The target is the bacterial phenylalanyl-tRNA synthetase subunit alpha.

Target sequence: MQETGLEAELYFLNHYKNIKTFSNGHLKDMRLFGDGYDFYIQTNKQAFLVEVKGIRDKQGALRLTQKEYDQAQAYSHDYVLVVVLNLSEKPYLLSIANPLKHLEFKVCERKQKSILEYHLIGQIK

Starting minibinder sequence: QTALEMLEEHGDRFTLKQLEALHEMFTELLNQEDLSDEDRSLNAQMITAIVRIYKRARRRERRQQ

The two are predicted to dock like this:
């Protein structure tokens, strides 16, 4: 887990109740399991699988692992990508449910390891 | 010495099962009603440290196969 990722996850844990969709949710920390998402949030309406990404600046690149991409595809509107931007200064959250519907990714192969990654085309901002 | 510092310093003495139990306990603490911002921050730091220590312990056990 990278330092930027840890900072983003800590910011999310401190502020997720400010996201209206999650404000009354019961949070389960899923980071021990390596299943392509960090947190599970049960509200009275539905359960969400939440992945948290961190960016130092007000915009930047995003990547999804194979597991993250697969879960985003499988759970669609129940999968929420939370991006914590501006970590170097005054952070803020961007919340994107069903991220594969709204964001375009290209597949990239890490040839030395035969591992696929999914890179956002453009920058999240 | 703070609880977070003690956990980071002595965390390698816990078994995986003990770390899983601590992880569940701090997840419950995060969900308490009327949790102050200070307590939320401490609990978030504690559970994140537990995650880090757990992953380190998992790597050690795999190497001892």

All structures and binding outcomes described here are computer predictions, not measurements.

## Serine 41 to glycine

What does S41G do in the binder's third helix? Predicted binding stays about the same, so the starting design is retained. S41 hydrogen-bonds through its backbone to the target's N14, whereas glycine only grazes that residue. The binder's R40 also loses contact with the target's K17. Neither interaction appears decisive here.

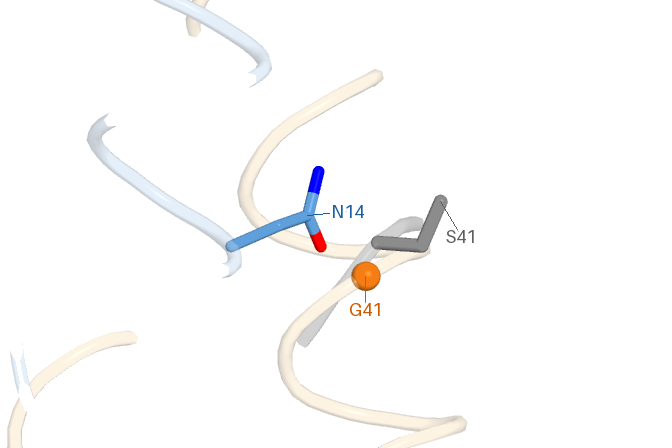
S41G near the target's N14, with the old side chain in gray, the new in orange and target residues in blue. The close-ups each come from a single predicted structure, whose polar contacts are dashed; some don't hold up in repeat predictions, and the text doesn't count them.

## Histidine 23 to tyrosine

How does H23Y, in the second helix, fare? It weakens predicted binding and is dropped. Histidine hydrogen-bonds to the side chain and backbone of the target's D29 and rests against D29 and L32. Tyrosine keeps all this, adds hydrogen bonds to the backbone of M30 and R31, and reaches F33. The contacts do not explain the decline: a richer network need not make a better design.

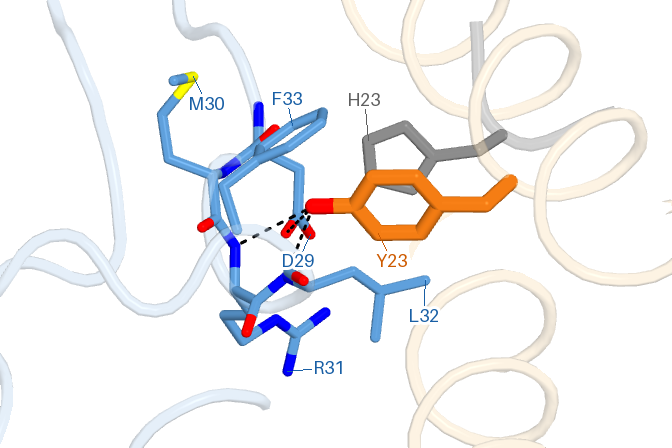
H23Y with the target's D29, M30, R31, L32 and F33.

## Valine 51 to threonine

What follows from V51T in the third helix? Predicted binding is weaker, so valine stays. Both residues lie against the target's R31 and L32, though the variant loses the contact between binder R40 and target K17. Threonine has nearly valine's shape but trades a methyl for a hydroxyl, which may be poorly suited to lying beside a leucine with no target hydrogen bond to compensate.

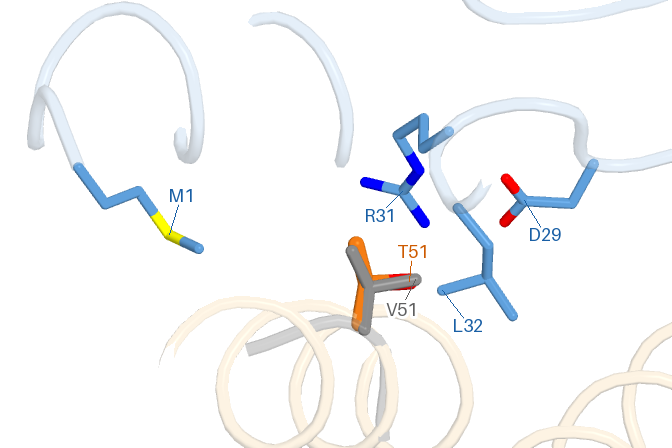
V51T with the target's M1, D29, R31 and L32.

## Tyrosine 54 to phenylalanine

Does Y54F, further along the same helix, make a difference? Predicted binding is essentially unchanged, and the mutation is not adopted. Either ring sits against the target's L32, suggesting that the tyrosine hydroxyl is dispensable. The binder's R58 gains a hydrogen bond to the L32 backbone, without evident benefit.

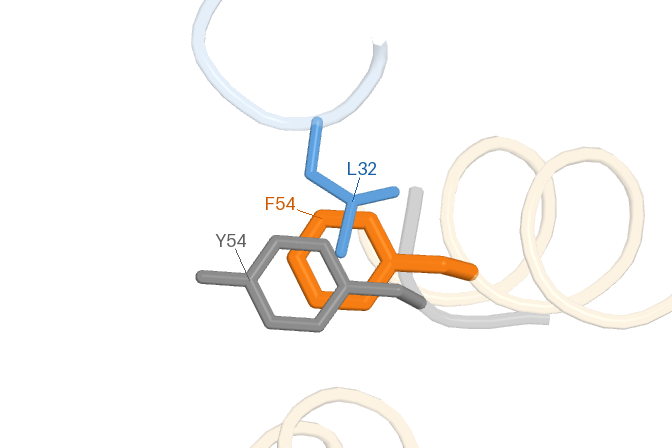
Y54F beside the target's L32.

## Isoleucine 47 to phenylalanine

What about I47F, also in the third helix? This variant is predicted to bind much more weakly and is set aside. Phenylalanine touches the target's D29, as isoleucine does, but the neighboring binder residue T48 loses its hydrogen bond to the target's R31. A broad, rigid ring may be hard to accommodate here without disturbing the fit around it.

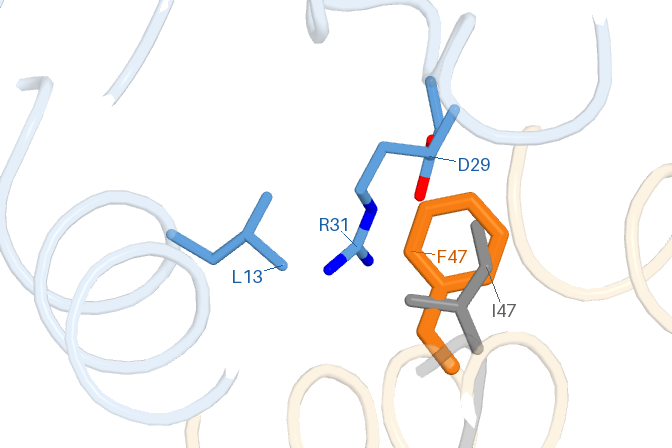
I47F with the target's L13, D29 and R31.

## Valine 51 to tyrosine

Where does V51Y lead? It gives weaker predicted binding than the best design so far, which remains the starting one. Tyrosine keeps valine's contacts with the target's R31 and L32 and extends to L6, while binder T27, on the second helix, comes away from target K28. The extra reach may come at the price of how the two helices sit on the target.

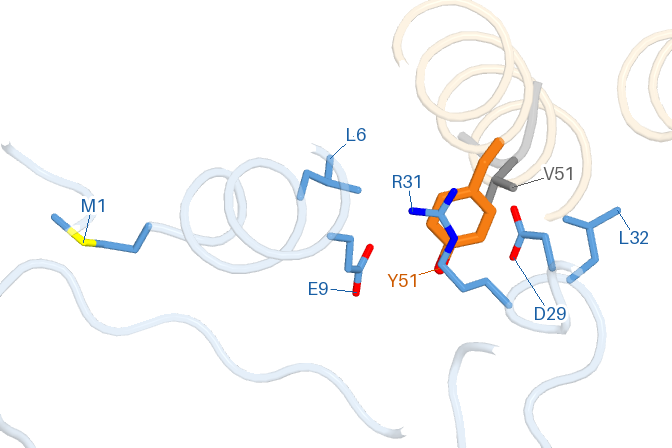
V51Y with the target's M1, L6, E9, D29, R31 and L32.

## Threonine 48 to serine

What is the effect of T48S in the third helix? Predicted binding weakens, and the mutation is discarded. Threonine does two jobs, hydrogen-bonding to the target's R31 and nestling against L10 on a target helix. Serine, a methyl group smaller, keeps the bond but loses L10. The hydrogen bond alone therefore seems insufficient from so small a side chain.

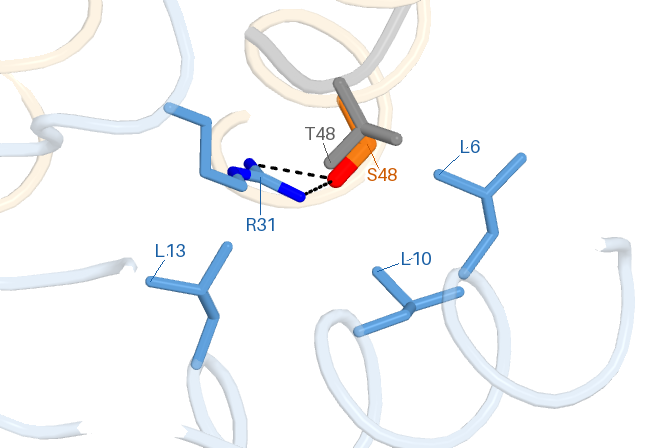
T48S with the target's L6, L10, L13 and R31.

## Threonine 27 to isoleucine

How does the design respond to T27I in the second helix? Predicted binding holds about level, so threonine remains. The contact shifts along a target strand, from K28 with threonine to D29 with isoleucine. Meanwhile binder I47 loses target D29, and binder T48 loses its hydrogen bond to target R31. The new contact may offset these losses; in any case, losing that bond is not always costly.

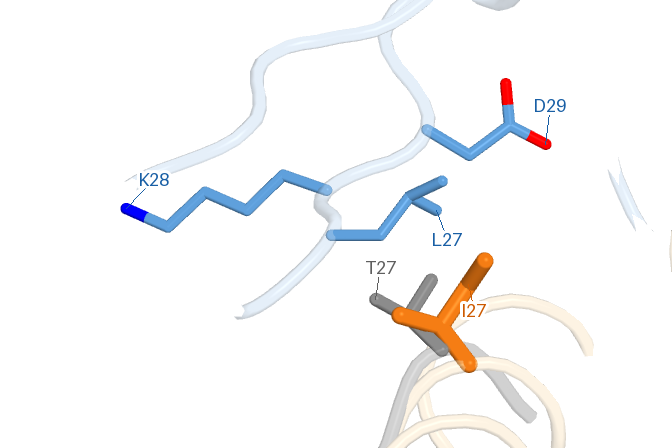
T27I with the target's L27, K28 and D29.

## Valine 51 to isoleucine

What happens with V51I, a difference of one carbon? Predicted binding is far weaker, and valine is kept. Isoleucine meets the same target residues, R31 and L32. Binder R40 parts from target K17, but that also happens harmlessly with S41G, so the contacts do not account for so large a drop. Position 51 may be sensitive to exact shape as well as to polarity.

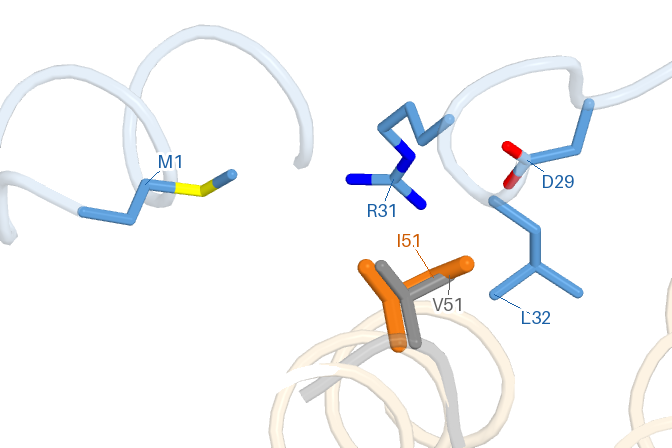
V51I with the target's M1, D29, R31 and L32.

## Valine 51 to tryptophan

And what does V51W bring? The variant has weaker predicted binding and is not carried forward. Tryptophan still lies against the target's R31 and L32, and binder I47 gains a contact with target L13. However, the binder's T27, N31 and R40 lose their packing with the target's K28, L27 and K17, respectively. Such scattered changes suggest that the bulky ring shifts the binder as a whole.

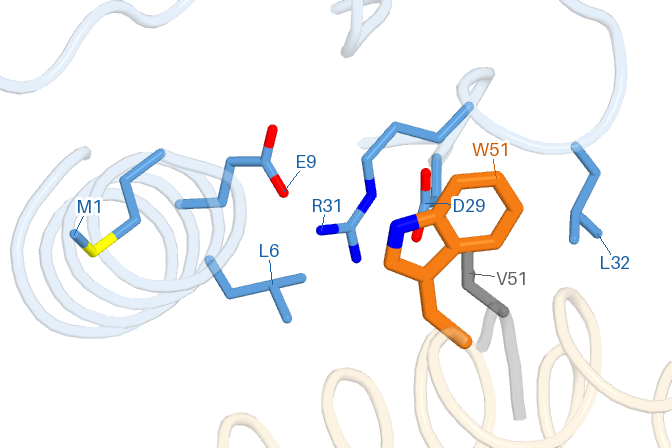
V51W with the target's M1, L6, E9, D29, R31 and L32.

## Leucine 30 to proline

What comes of L30P in the second helix? Binding is predicted to be weaker, so leucine stays. Leucine only brushes the target's L13 and L27, and proline makes no consistent contact. Next door, binder N31 loses both its packing with target L27 and its hydrogen bond to that residue's backbone, and binder R40 loses target K17. Proline lacks the amide hydrogen that a helix relies on, so it probably distorts the segment that positions N31.

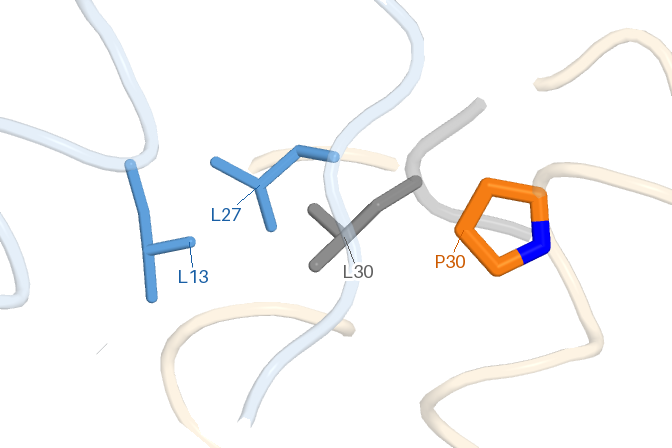
L30P with the target's L13 and L27.

## Glutamine 45 to valine

Does Q45V in the third helix change anything? There is little difference in predicted binding, and the starting design remains the best so far. Glutamine skims the target's L10, while valine settles against it. Pairing two nonpolar side chains is chemically reasonable, but the gain may be too small to matter, or offset by valine's lower preference for helices.

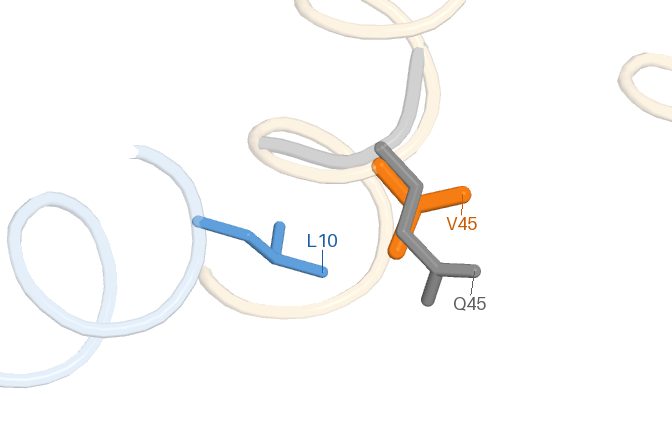
Q45V beside the target's L10.

## Valine 51 to histidine

How does V51H compare? Predicted binding becomes much weaker, and the mutation is left behind. Histidine preserves valine's contacts with the target's R31 and L32 and even adds a hydrogen bond to the R31 backbone, so the contacts alone do not explain the result. Being both larger and more polar, it fits the inference that this spot prefers a compact, nonpolar side chain.

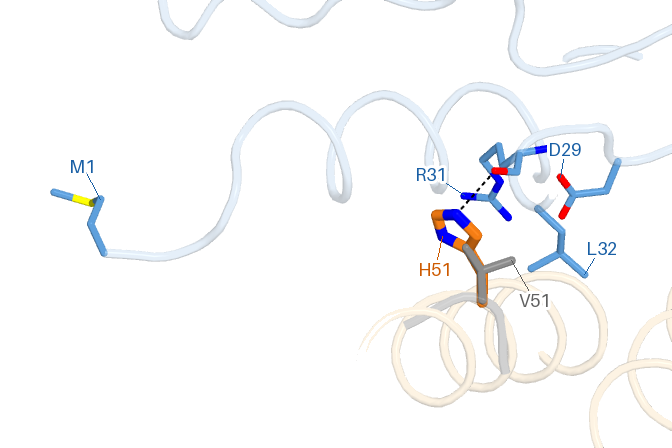
V51H with the target's M1, D29, R31 and L32.

## Threonine 48 to isoleucine

What does T48I do? It makes predicted binding far weaker and is not kept. Isoleucine touches the target's E9 and L13 as well as L10, but cannot form threonine's hydrogen bond to R31. Binder T27 moves from target K28 to L27, and binder I47 loses target D29. The likely problem is a wholly nonpolar side chain placed near the charged E9 and R31, offering neither a partner.

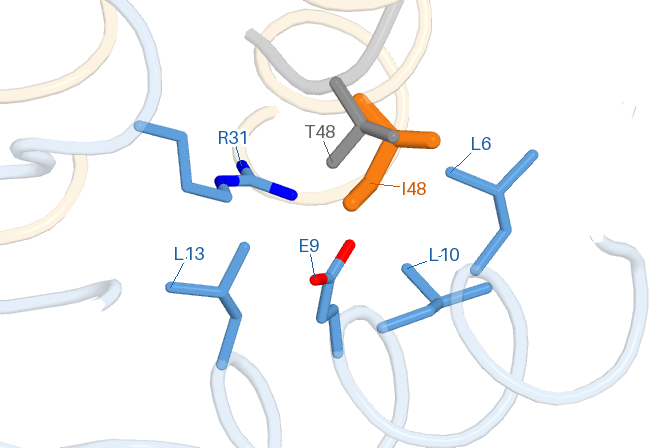
T48I with the target's L6, E9, L10, L13 and R31.

## Threonine 48 to asparagine

What does T48N do at the same position? Predicted binding is stronger, and this variant becomes the best design so far. Asparagine keeps threonine's contact with the target's L10 and its hydrogen bond to R31, then adds a bond to the L6 backbone. Elsewhere, binder T27 gains target L27 and binder I47 loses its close contact with target D29. An amide can donate and accept hydrogen bonds at separate atoms, which plausibly lets it bridge the target's helix and loop in a way that neither serine nor isoleucine does.

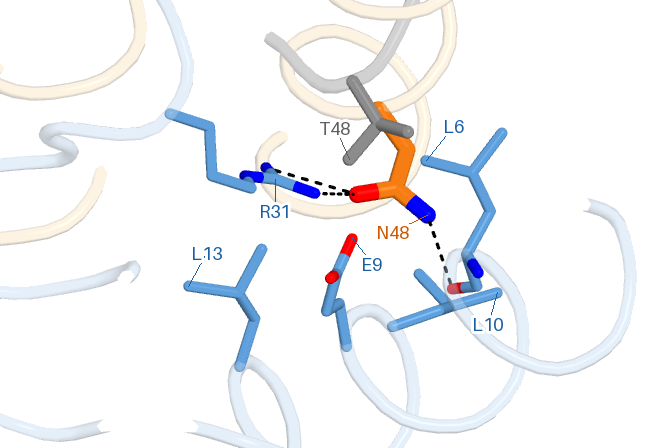
T48N with the target's L6, E9, L10, L13 and R31.

## Isoleucine 47 to leucine

With T48N in place, what does I47L do? It strengthens predicted binding and is carried forward. In this setting both isoleucine and leucine only lightly touch the target's D29 and R31, so the contacts offer no explanation. Leucine generally favors helices more than isoleucine does and is more adaptable than phenylalanine's ring, so it may help the third helix sit well.

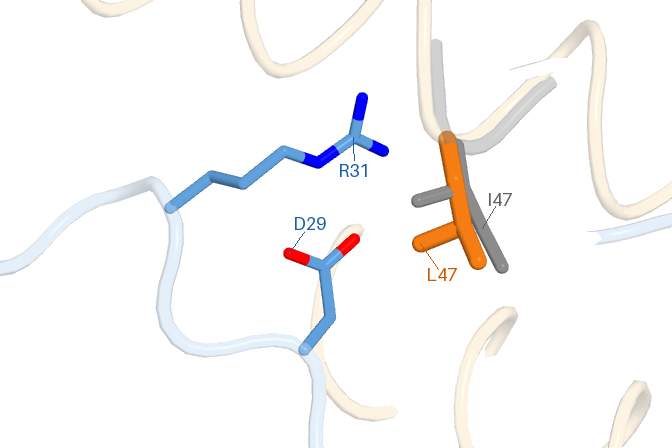
I47L with the target's D29 and R31.

## The resulting design

The best design overall carries I47L+T48N. Its predicted binding is much stronger than the starting design's, and its interface is modelled with confidence.

Final sequence: QTALEMLEEHGDRFTLKQLEALHEMFTELLNQEDLSDEDRSLNAQMLNAIVRIYKRARRRERRQQ

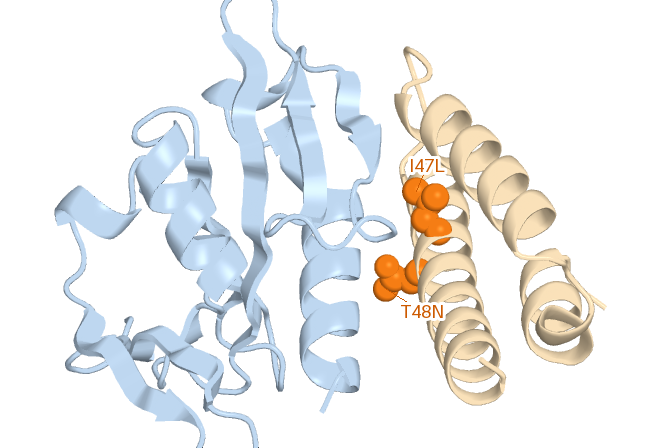
The final complex, with the target in pale blue, the binder in pale orange and the side chains at 47 and 48 as orange spheres.

What does this target want from a binder? The predictions favor two helices sharing the work. On the second helix, H23 hydrogen-bonds to the target's D29 and touches L32, T27 meets target K28, and N31 lies against target H26 and L27, bonding to the L27 backbone. On the third, R40, S41, A44 and Q45 follow the target helix bearing L10, L13, N14 and K17, while V51 and Y54 cover the target's L32.

Binder position 48 does best with a polar amide that links the target's L6 backbone to R31. Position 47 favors leucine, position 51 compact, nonpolar valine, and position 23 histidine over tyrosine. Either aromatic ring tested serves at 54, and positions 27, 41 and 45 each tolerate the substitution tried. The predictions argue against proline at 30, phenylalanine at 47, serine or isoleucine at 48, and anything larger or more polar than valine at 51, even when it brings extra contacts.